Designing a minibinder for a Cache domain-containing protein

The target is a Cache domain-containing protein.

Target sequence: MADLVQPRLLDYILQDMSARFDHALLNIGGELIHYPIHNTIFSSQSVRKYVYVTETQAVGKQILGSSLMDKDGNTLANQGLNVIKNDKGFLIGFEISVRLEATTNV

Starting binder sequence: MSEEEVVEEQEFSGDVEVVKRDGDNIYVRVTVYRDDDDKDDILMSYILKVPKDSFNAKNDNDKAKLKVTIRQYPFDQ

Predicted starting complex, target first:
């Protein structure tokens, strides 16, 4: 096989990259609140991370966004939300996927 | 806000390059850029150890190009 990147490389990269998403900061009512990663699910070339806001947390407050963070406090992703939290559990899913870009012009 | 499921998606370019060879393994640097046009804004950069046969790089400056996609989707439990 003459390909530069073998399929296994993407798996190794994804597993290591997954570990770098250490926690989330949720913007709840304008405050950044630390939330741990609740669950992680791997699939082919992707991983899903979940953050769970419980029934009693943030009720009636606006969830304005989320930041995925590494263990050193660097922001890895910062995405918007606009949800008013009710008195039920609220799950935020993040899907991180990695694919090989075409290499014919590199 | 609404009952509609909102999906936000960001896509980033990245590089994988060899930085050290060590027996049956190599150490590669993965770099993910926040913006293709602004190389000063690195989203993440890290080194990992992989089997050398997973990356058939002939030279220390060989690179593979990656796309990394991060999707956010809130949903009711």
């Amino acid at each position: 096989m003459a390909d530069l990147v073998q399929p296994r490389l993407l798996d190794y990269i994804l597993q290591d990259m997954s570990a770098r998403f250490d926690h989330a900061l949720l913007n709840i009512g304008g405050e950044l609140i630390h939330y741990p990663i609740h669950n992680t699910i791997f699939s082919s070339q992707s991983v899903r991370k979940y953050v769970y806001v419980t029934e009693t947390q943030a009720v009636g407050k606006q969830i304005l966004g989320s930041s995925l963070m590494d263990k050193d406090g660097n922001t890895l992703a910062n995405q918007g939300l606009n949800v008013i939290k009710n008195d039920k559990g609220f799950l935020i899913g993040f899907e991180i996927s990695v694919r090989l870009e075409a290499t014919t012009n590199v | 806000m609404s009952e509609e499921e909102v999906v936000e998606e960001q896509e980033f370019s990245g590089d994988v390059e060899v930085v050290k060879r060590d027996g049956d393994n190599i150490y590669v640097r993965v770099t993910v850029y926040r913006d293709d046009d602004d190389k000063d804004d690195i989203l993440m950069s890290y080194i990992l150890k992989v089997p050398k046969d997973s990356f058939n790089a002939k030279n220390d400056n060989d690179k593979a190009k990656l796309k990394v996609t991060i999707r956010q989707y809130p949903f009711d439990q």

Every structure and outcome here is a computed prediction, with no measured affinity behind it.

1. What happens when K65R exchanges one positive side chain for another in the binder's fourth strand? The substitution is predicted to be tolerated. Lysine and arginine both form a backbone hydrogen bond with target E101, which needs no particular side chain. Arginine also rests against E101, but the salt bridge from binder E11 to target R99 disappears, as do the contacts of binder Y46 with target I13 and M17. The starting sequence remains the working design.

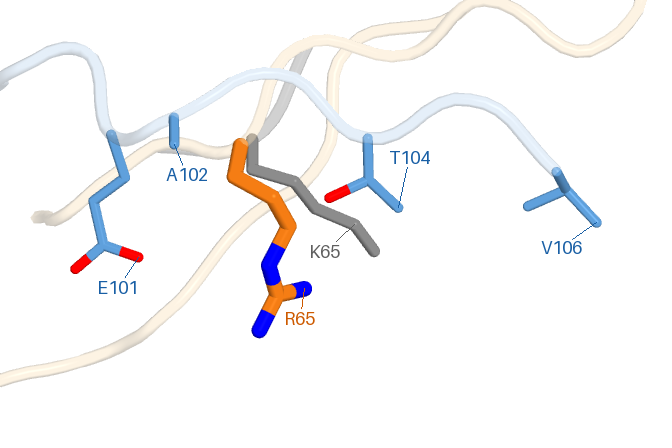
K65R beside target E101, A102, T104 and V106, with the old side chain in gray, the new one in orange and target residues in blue. Throughout, dashed lines are the polar contacts of just the one model drawn; the text follows the consensus of the predictions, so the two can differ.

2. Does V16I, which adds a carbon in the first strand, make a difference? The prediction is neutral, and valine stays. Both side chains lie against I13 in a target helix, so the larger one finds no new partner.

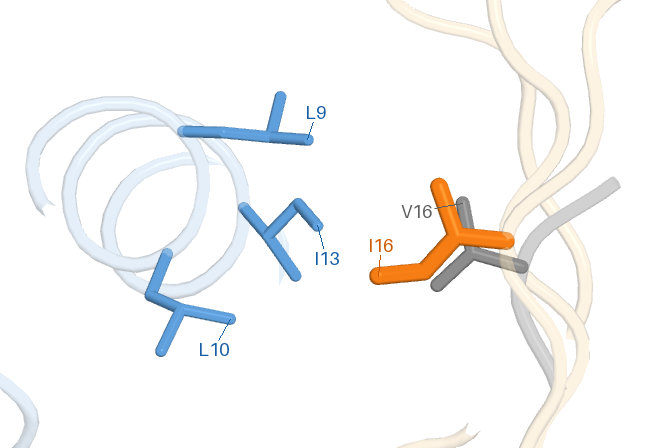
V16I with target L9, L10 and I13.

3. How does I70S, which puts a small polar residue in the fourth strand, fare? It is predicted to be damaging and is set aside. Isoleucine nestles against target F21, A77 and I96, while its backbone hydrogen-bonds to target Q79. Serine only grazes this area. The likely cost is that a short hydroxyl side chain cannot cover such a hydrophobic patch.

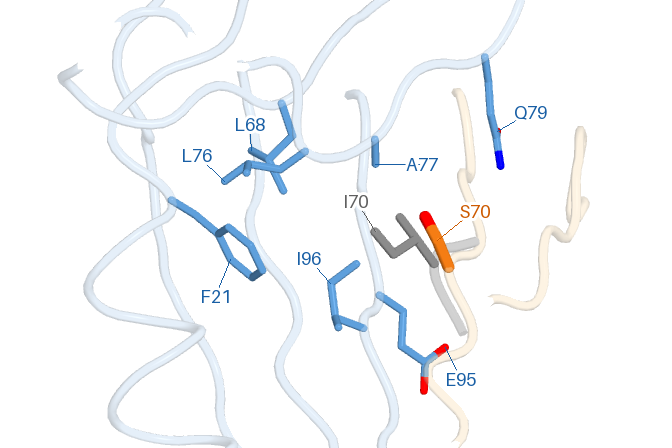
I70S among target F21, A77, Q79 and I96.

4. What follows when K67Q removes a charge from the same strand? This is predicted to be tolerated, leaving the working design as it is. Glutamine keeps the backbone hydrogen bond and packing with target R99 but gives up lysine's salt bridge to target E101. That charge pair appears dispensable.

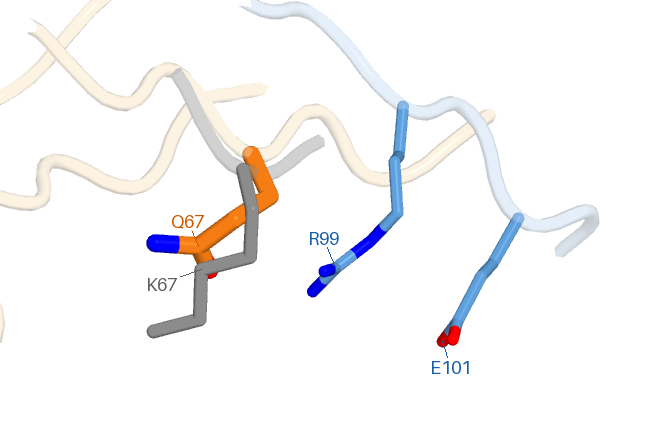
K67Q next to target R99 and E101.

5. What about E8R/E11M/D53P, which replaces acidic residues in the first strand and a loop? Together they are predicted to be tolerated, and none is kept. Binder R8 leans on target Q79, where glutamate bonded to the backbone of target G80. Binder M11 and P53 lose the salt bridges to target R99 and R8, respectively. Those bridges seem inessential, although new contacts from binder S54 and N56 may compensate.

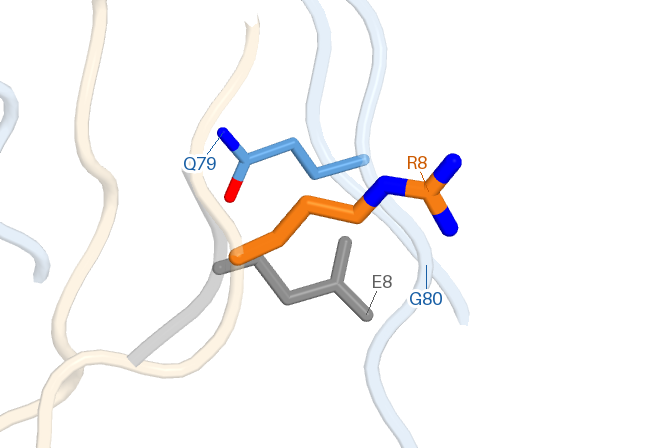
E8R near target Q79 and G80.

6. How does the design respond to E9R/Y46E/S54K, spread over the first strand, third strand and a loop? The combination is predicted to be severely damaging and is discarded. Binder Y46 lies across D16, M17 and R20 of the target helix. Glutamate there forms a salt bridge with target R20, but leaves M17 and brings a negative charge close to D16. Binder K54 loses serine's backbone bond to target Q6 and its contact with target L9, while position 9 of the binder hardly engages the target in either form. Repulsion and lost packing are plausible causes, but no single substitution can be blamed.

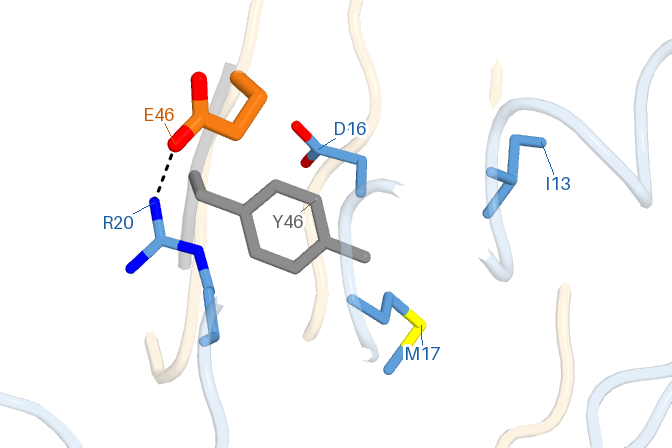
Y46E facing target I13, D16, M17 and R20.

7. Does K63M, an uncharged replacement early in the fourth strand, matter? Little change is predicted, so lysine stays. Where lysine merely brushes target L4, methionine forms a backbone hydrogen bond with target T103. Binder E11 and Y46 meanwhile lose the same contacts as in round 1.

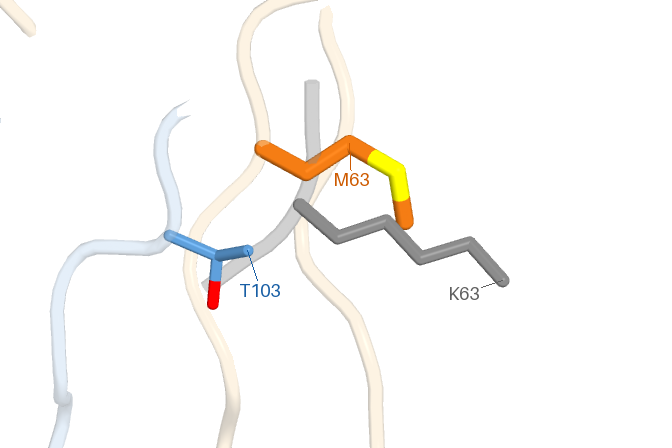
K63M alongside target T103.

8. What comes of F55L/K63V/T69H, in a loop and the fourth strand? This set is predicted to be damaging and is not carried forward. Binder F55 touches target L4, V5 and L9, whereas leucine reaches only L9. Binder V63 stays as marginal as lysine, and H69 preserves the backbone bond to target S97. Reduced hydrophobic contact, including that of binder L66 with target V98, may explain the result, although the substitutions are not separated.

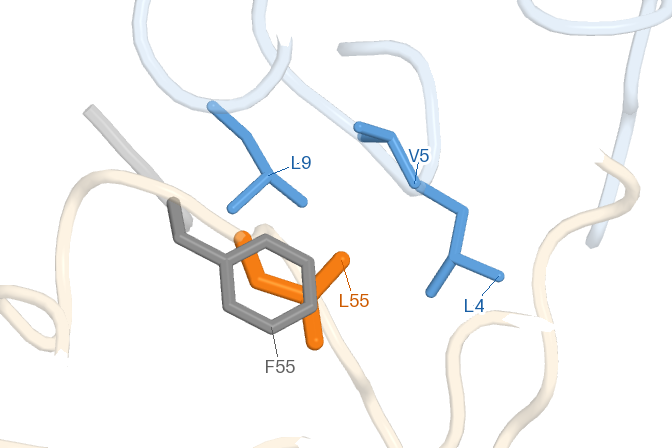
F55L with target L4, V5 and L9.

9. What does L66I do by moving a side-chain branch in the fourth strand? It is predicted to be advantageous and enters the working design. Leucine contacts target I13, V98 and L100, while isoleucine keeps only V98 and L100, so the local contacts do not explain the gain. Nearby, binder K63 gains a backbone bond to target T103 and binder D62 meets target L4, though binder K67 loses its bridge to target E101. Side chains branched at the beta carbon favor strands, so isoleucine may steady the pairing with the target's strand.

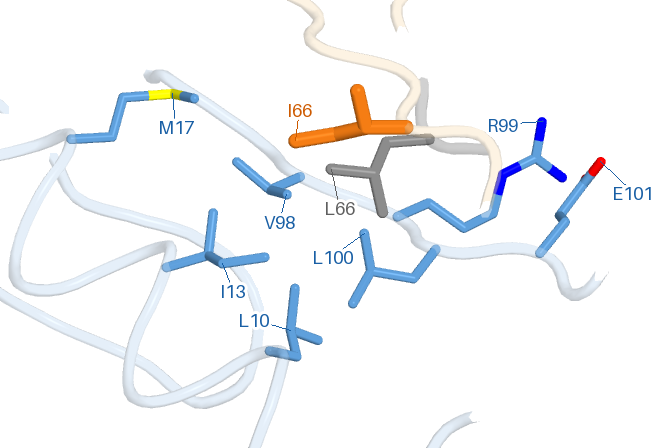
L66I among target I13, V98 and L100.

10. What if R71E reverses a charge farther along that strand? The reversal is predicted to be tolerated, though it is not adopted. A salt bridge with target E95 gives way to neighboring like charges, yet the backbone hydrogen bond to E95 survives. Main-chain pairing seems to count for more here than charge.

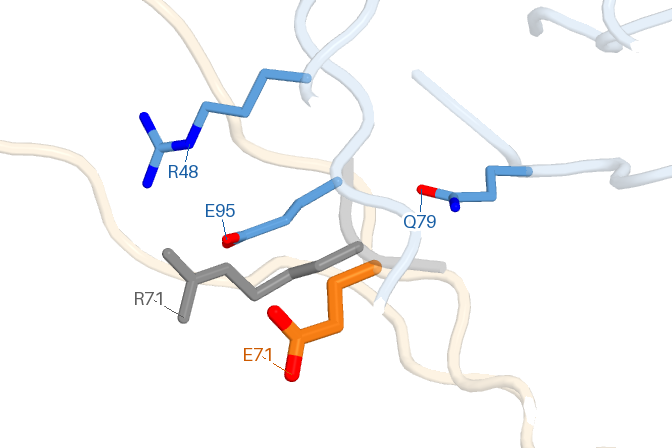
R71E near target R48, Q79 and E95.

11. Where does Y46F/F55V/K67T, spanning the third strand, a loop and the fourth strand, lead? The trio is predicted to be advantageous and joins L66I in the working design. Without the hydroxyl, binder F46 keeps target D16 and R20 and adds M17, which tyrosine no longer reaches after round 9. Binder V55 holds target L4 and L9 but releases V5. Binder T67 retains the backbone bond and packing with target R99. Elsewhere, binder V18 meets target L4 and binder M44 meets target F21, while binder S54 shifts from target Q6, R8 and L9 to Y12. Better nonpolar coverage and threonine's preference for strands may both help, but the credit belongs to the set.

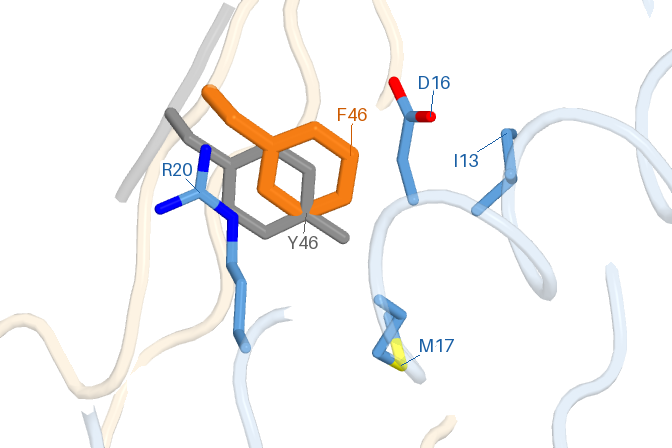
Y46F facing target I13, D16, M17 and R20.

12. Does S54V, which makes a loop residue nonpolar, alter the picture? The predicted effect is neutral, and serine stays. Valine extends the contact from target Y12 to R8 and L9 as well, while binder L48 loses touch with target D16. Broader contact at one position need not improve the whole interface.

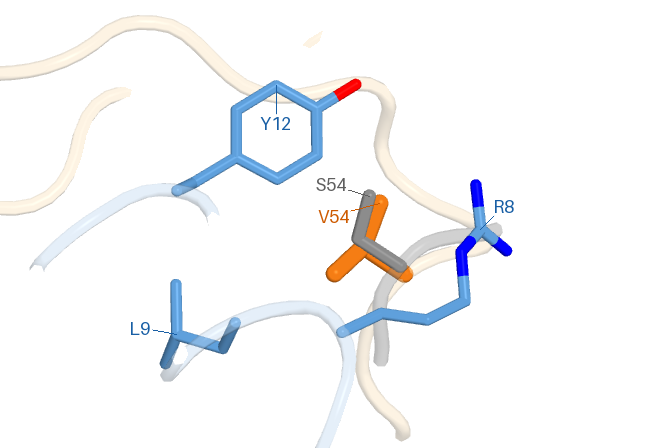
S54V beside target R8, L9 and Y12.

13. How do the loop substitutions M1N/E3Y/N56L fare? They are predicted to be tolerated, with no change to the working design. Binder positions 1 and 3 make no lasting contact with the target before or after. Binder L56 keeps asparagine's backbone bond and packing with target D3 and also reaches target Q6, so the amide side chain appears unnecessary.

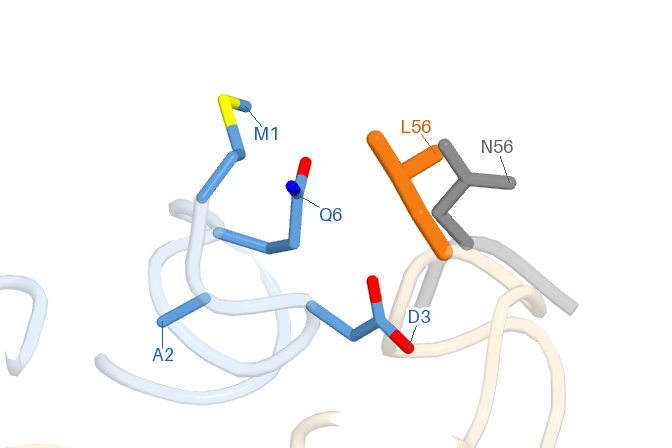
N56L with target M1, A2, D3 and Q6.

14. What does K63T bring to the fourth strand? Threonine is predicted to be tolerated and is not kept. Lysine only skims target L4 and T103, whereas threonine hydrogen-bonds to T103 through both backbone and side chain. Binder F75 meanwhile loses contact with target L91, and the new bonds yield no clear net benefit.

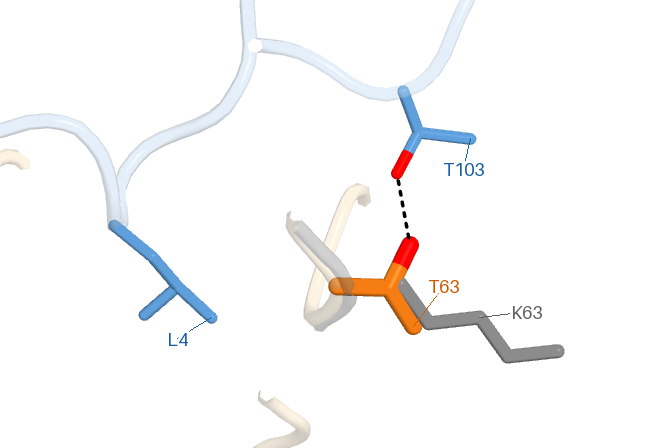
K63T near target L4 and T103.

15. Does the extra bulk of V18L in the first strand have an effect? Essentially none is predicted, and valine remains. Either residue sits against target L4, suggesting that the smaller one already supplies the nonpolar contact available there.

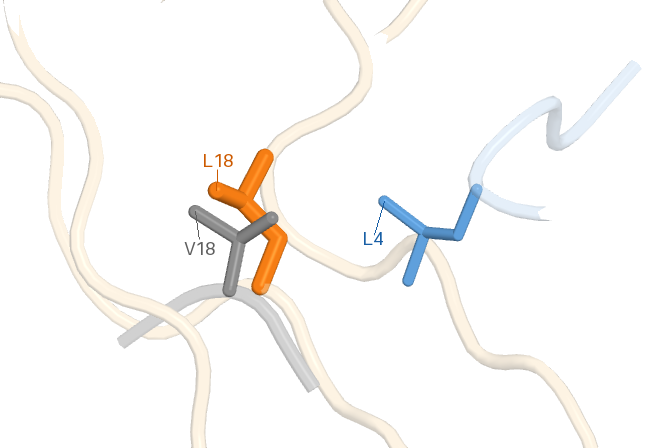
V18L beside target L4.

16. And when loop changes accompany it, as V18L/S54T/F75R? The group is predicted to be tolerated, and the working design stands. Binder L18 still meets target L4, and binder T54 spreads from target Y12 onto R8 and L9. Arginine at binder position 75 abandons phenylalanine's packing with target L81, F90, L91 and I92, forming a backbone bond to L91 instead. Gains and losses could be cancelling.

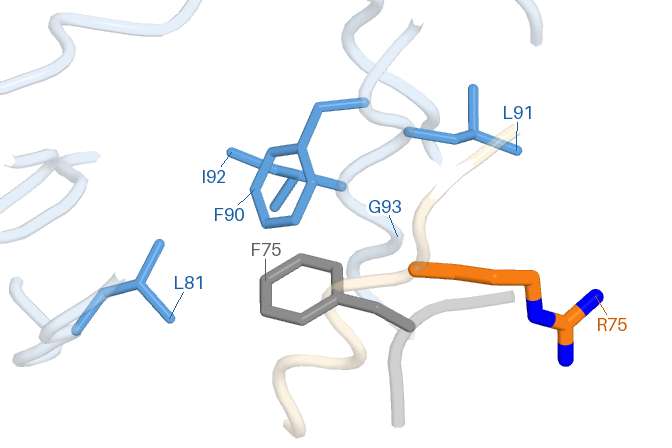
F75R, as part of V18L/S54T/F75R, with target L81, F90, L91 and I92.

17. What, then, does F75R do alone? It too is predicted to be tolerated, though phenylalanine is retained. Arginine makes only glancing contact with target L91, and the ring's hydrophobic contacts are gone. This loop's packing therefore seems optional, even without the other substitutions of round 16.

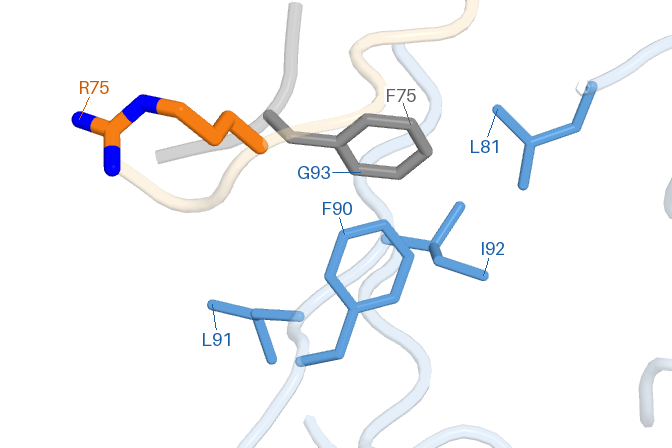
F75R alone, with target L81, F90, L91 and I92.

18. What is the effect of Y73Q in the same loop? The prediction is about level, so tyrosine stays. Glutamine loses the hydrogen bond to target R48 and the packing against R48 and E95, but keeps the backbone bond to target G93 and settles against that residue. The main chain may again be supplying what matters.

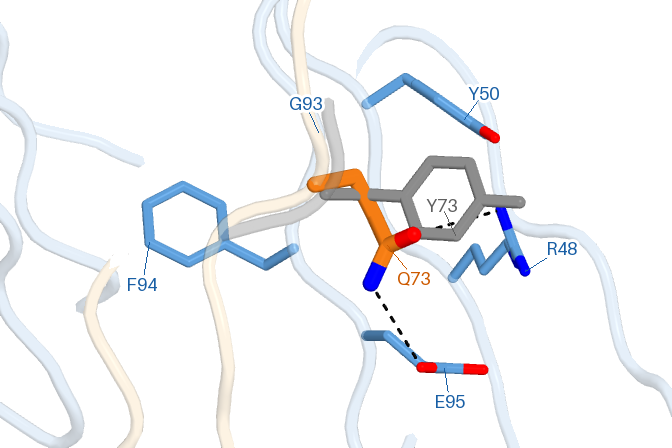
Y73Q among target R48, G93 and E95.

19. How does the fourth strand take an aromatic ring, with T69Y? The substitution is predicted to be tolerated and is not adopted. Tyrosine preserves the backbone bond to target S97, lies against that residue and adds a hydrogen bond to target R99. The contacts do not reveal why these additions bring no gain.

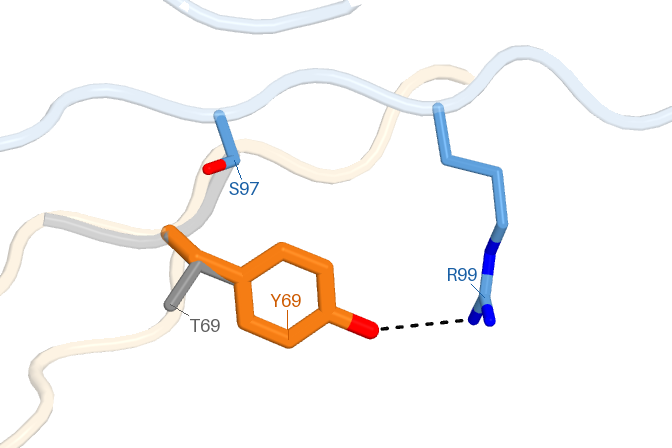
T69Y next to target S97 and R99.

The best design is the working design from round 11. It carries Y46F/F55V/L66I/K67T, is predicted to be far better than the start, and has a confidently modelled interface.

Final binder sequence: MSEEEVVEEQEFSGDVEVVKRDGDNIYVRVTVYRDDDDKDDILMSFILKVPKDSVNAKNDNDKAKITVTIRQYPFDQ

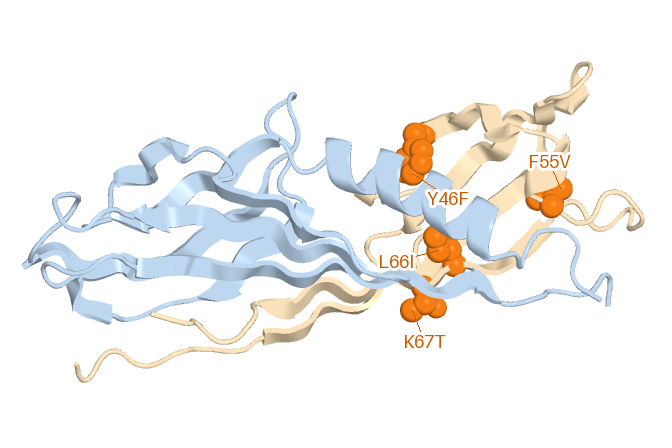
The final complex, with the target in pale blue, the binder in pale orange and the side chains of Y46F/F55V/L66I/K67T as orange spheres.

What does this target want from a binder? The predictions favor a strand that pairs with the target's own, through backbone bonds from binder positions 65, 67, 69, 71 and 73 to target E101, R99, S97, E95 and G93. Side chains at these positions can vary, and their salt bridges appear optional. Between them, the favored residues are hydrophobic and beta-branched: binder I66 against target L100, binder V68 against target M17 and V98, and binder I70 against target F21, A77 and I96.

The predictions also favor nonpolar cover for the target helix and the stretch before it. Binder M44, F46, L48 and V50 line the helix, and binder V55 spans target L4 and L9. Added contacts at binder positions 54, 63 and 69 bring little, and the rings at 73 and 75 are each replaceable. What the predictions discourage is a small polar residue at binder position 70 and, less certainly because the evidence comes from combined substitutions, an acid at 46 beside target D16, a lysine at 54, or a residue at 55 that lets go of target L4.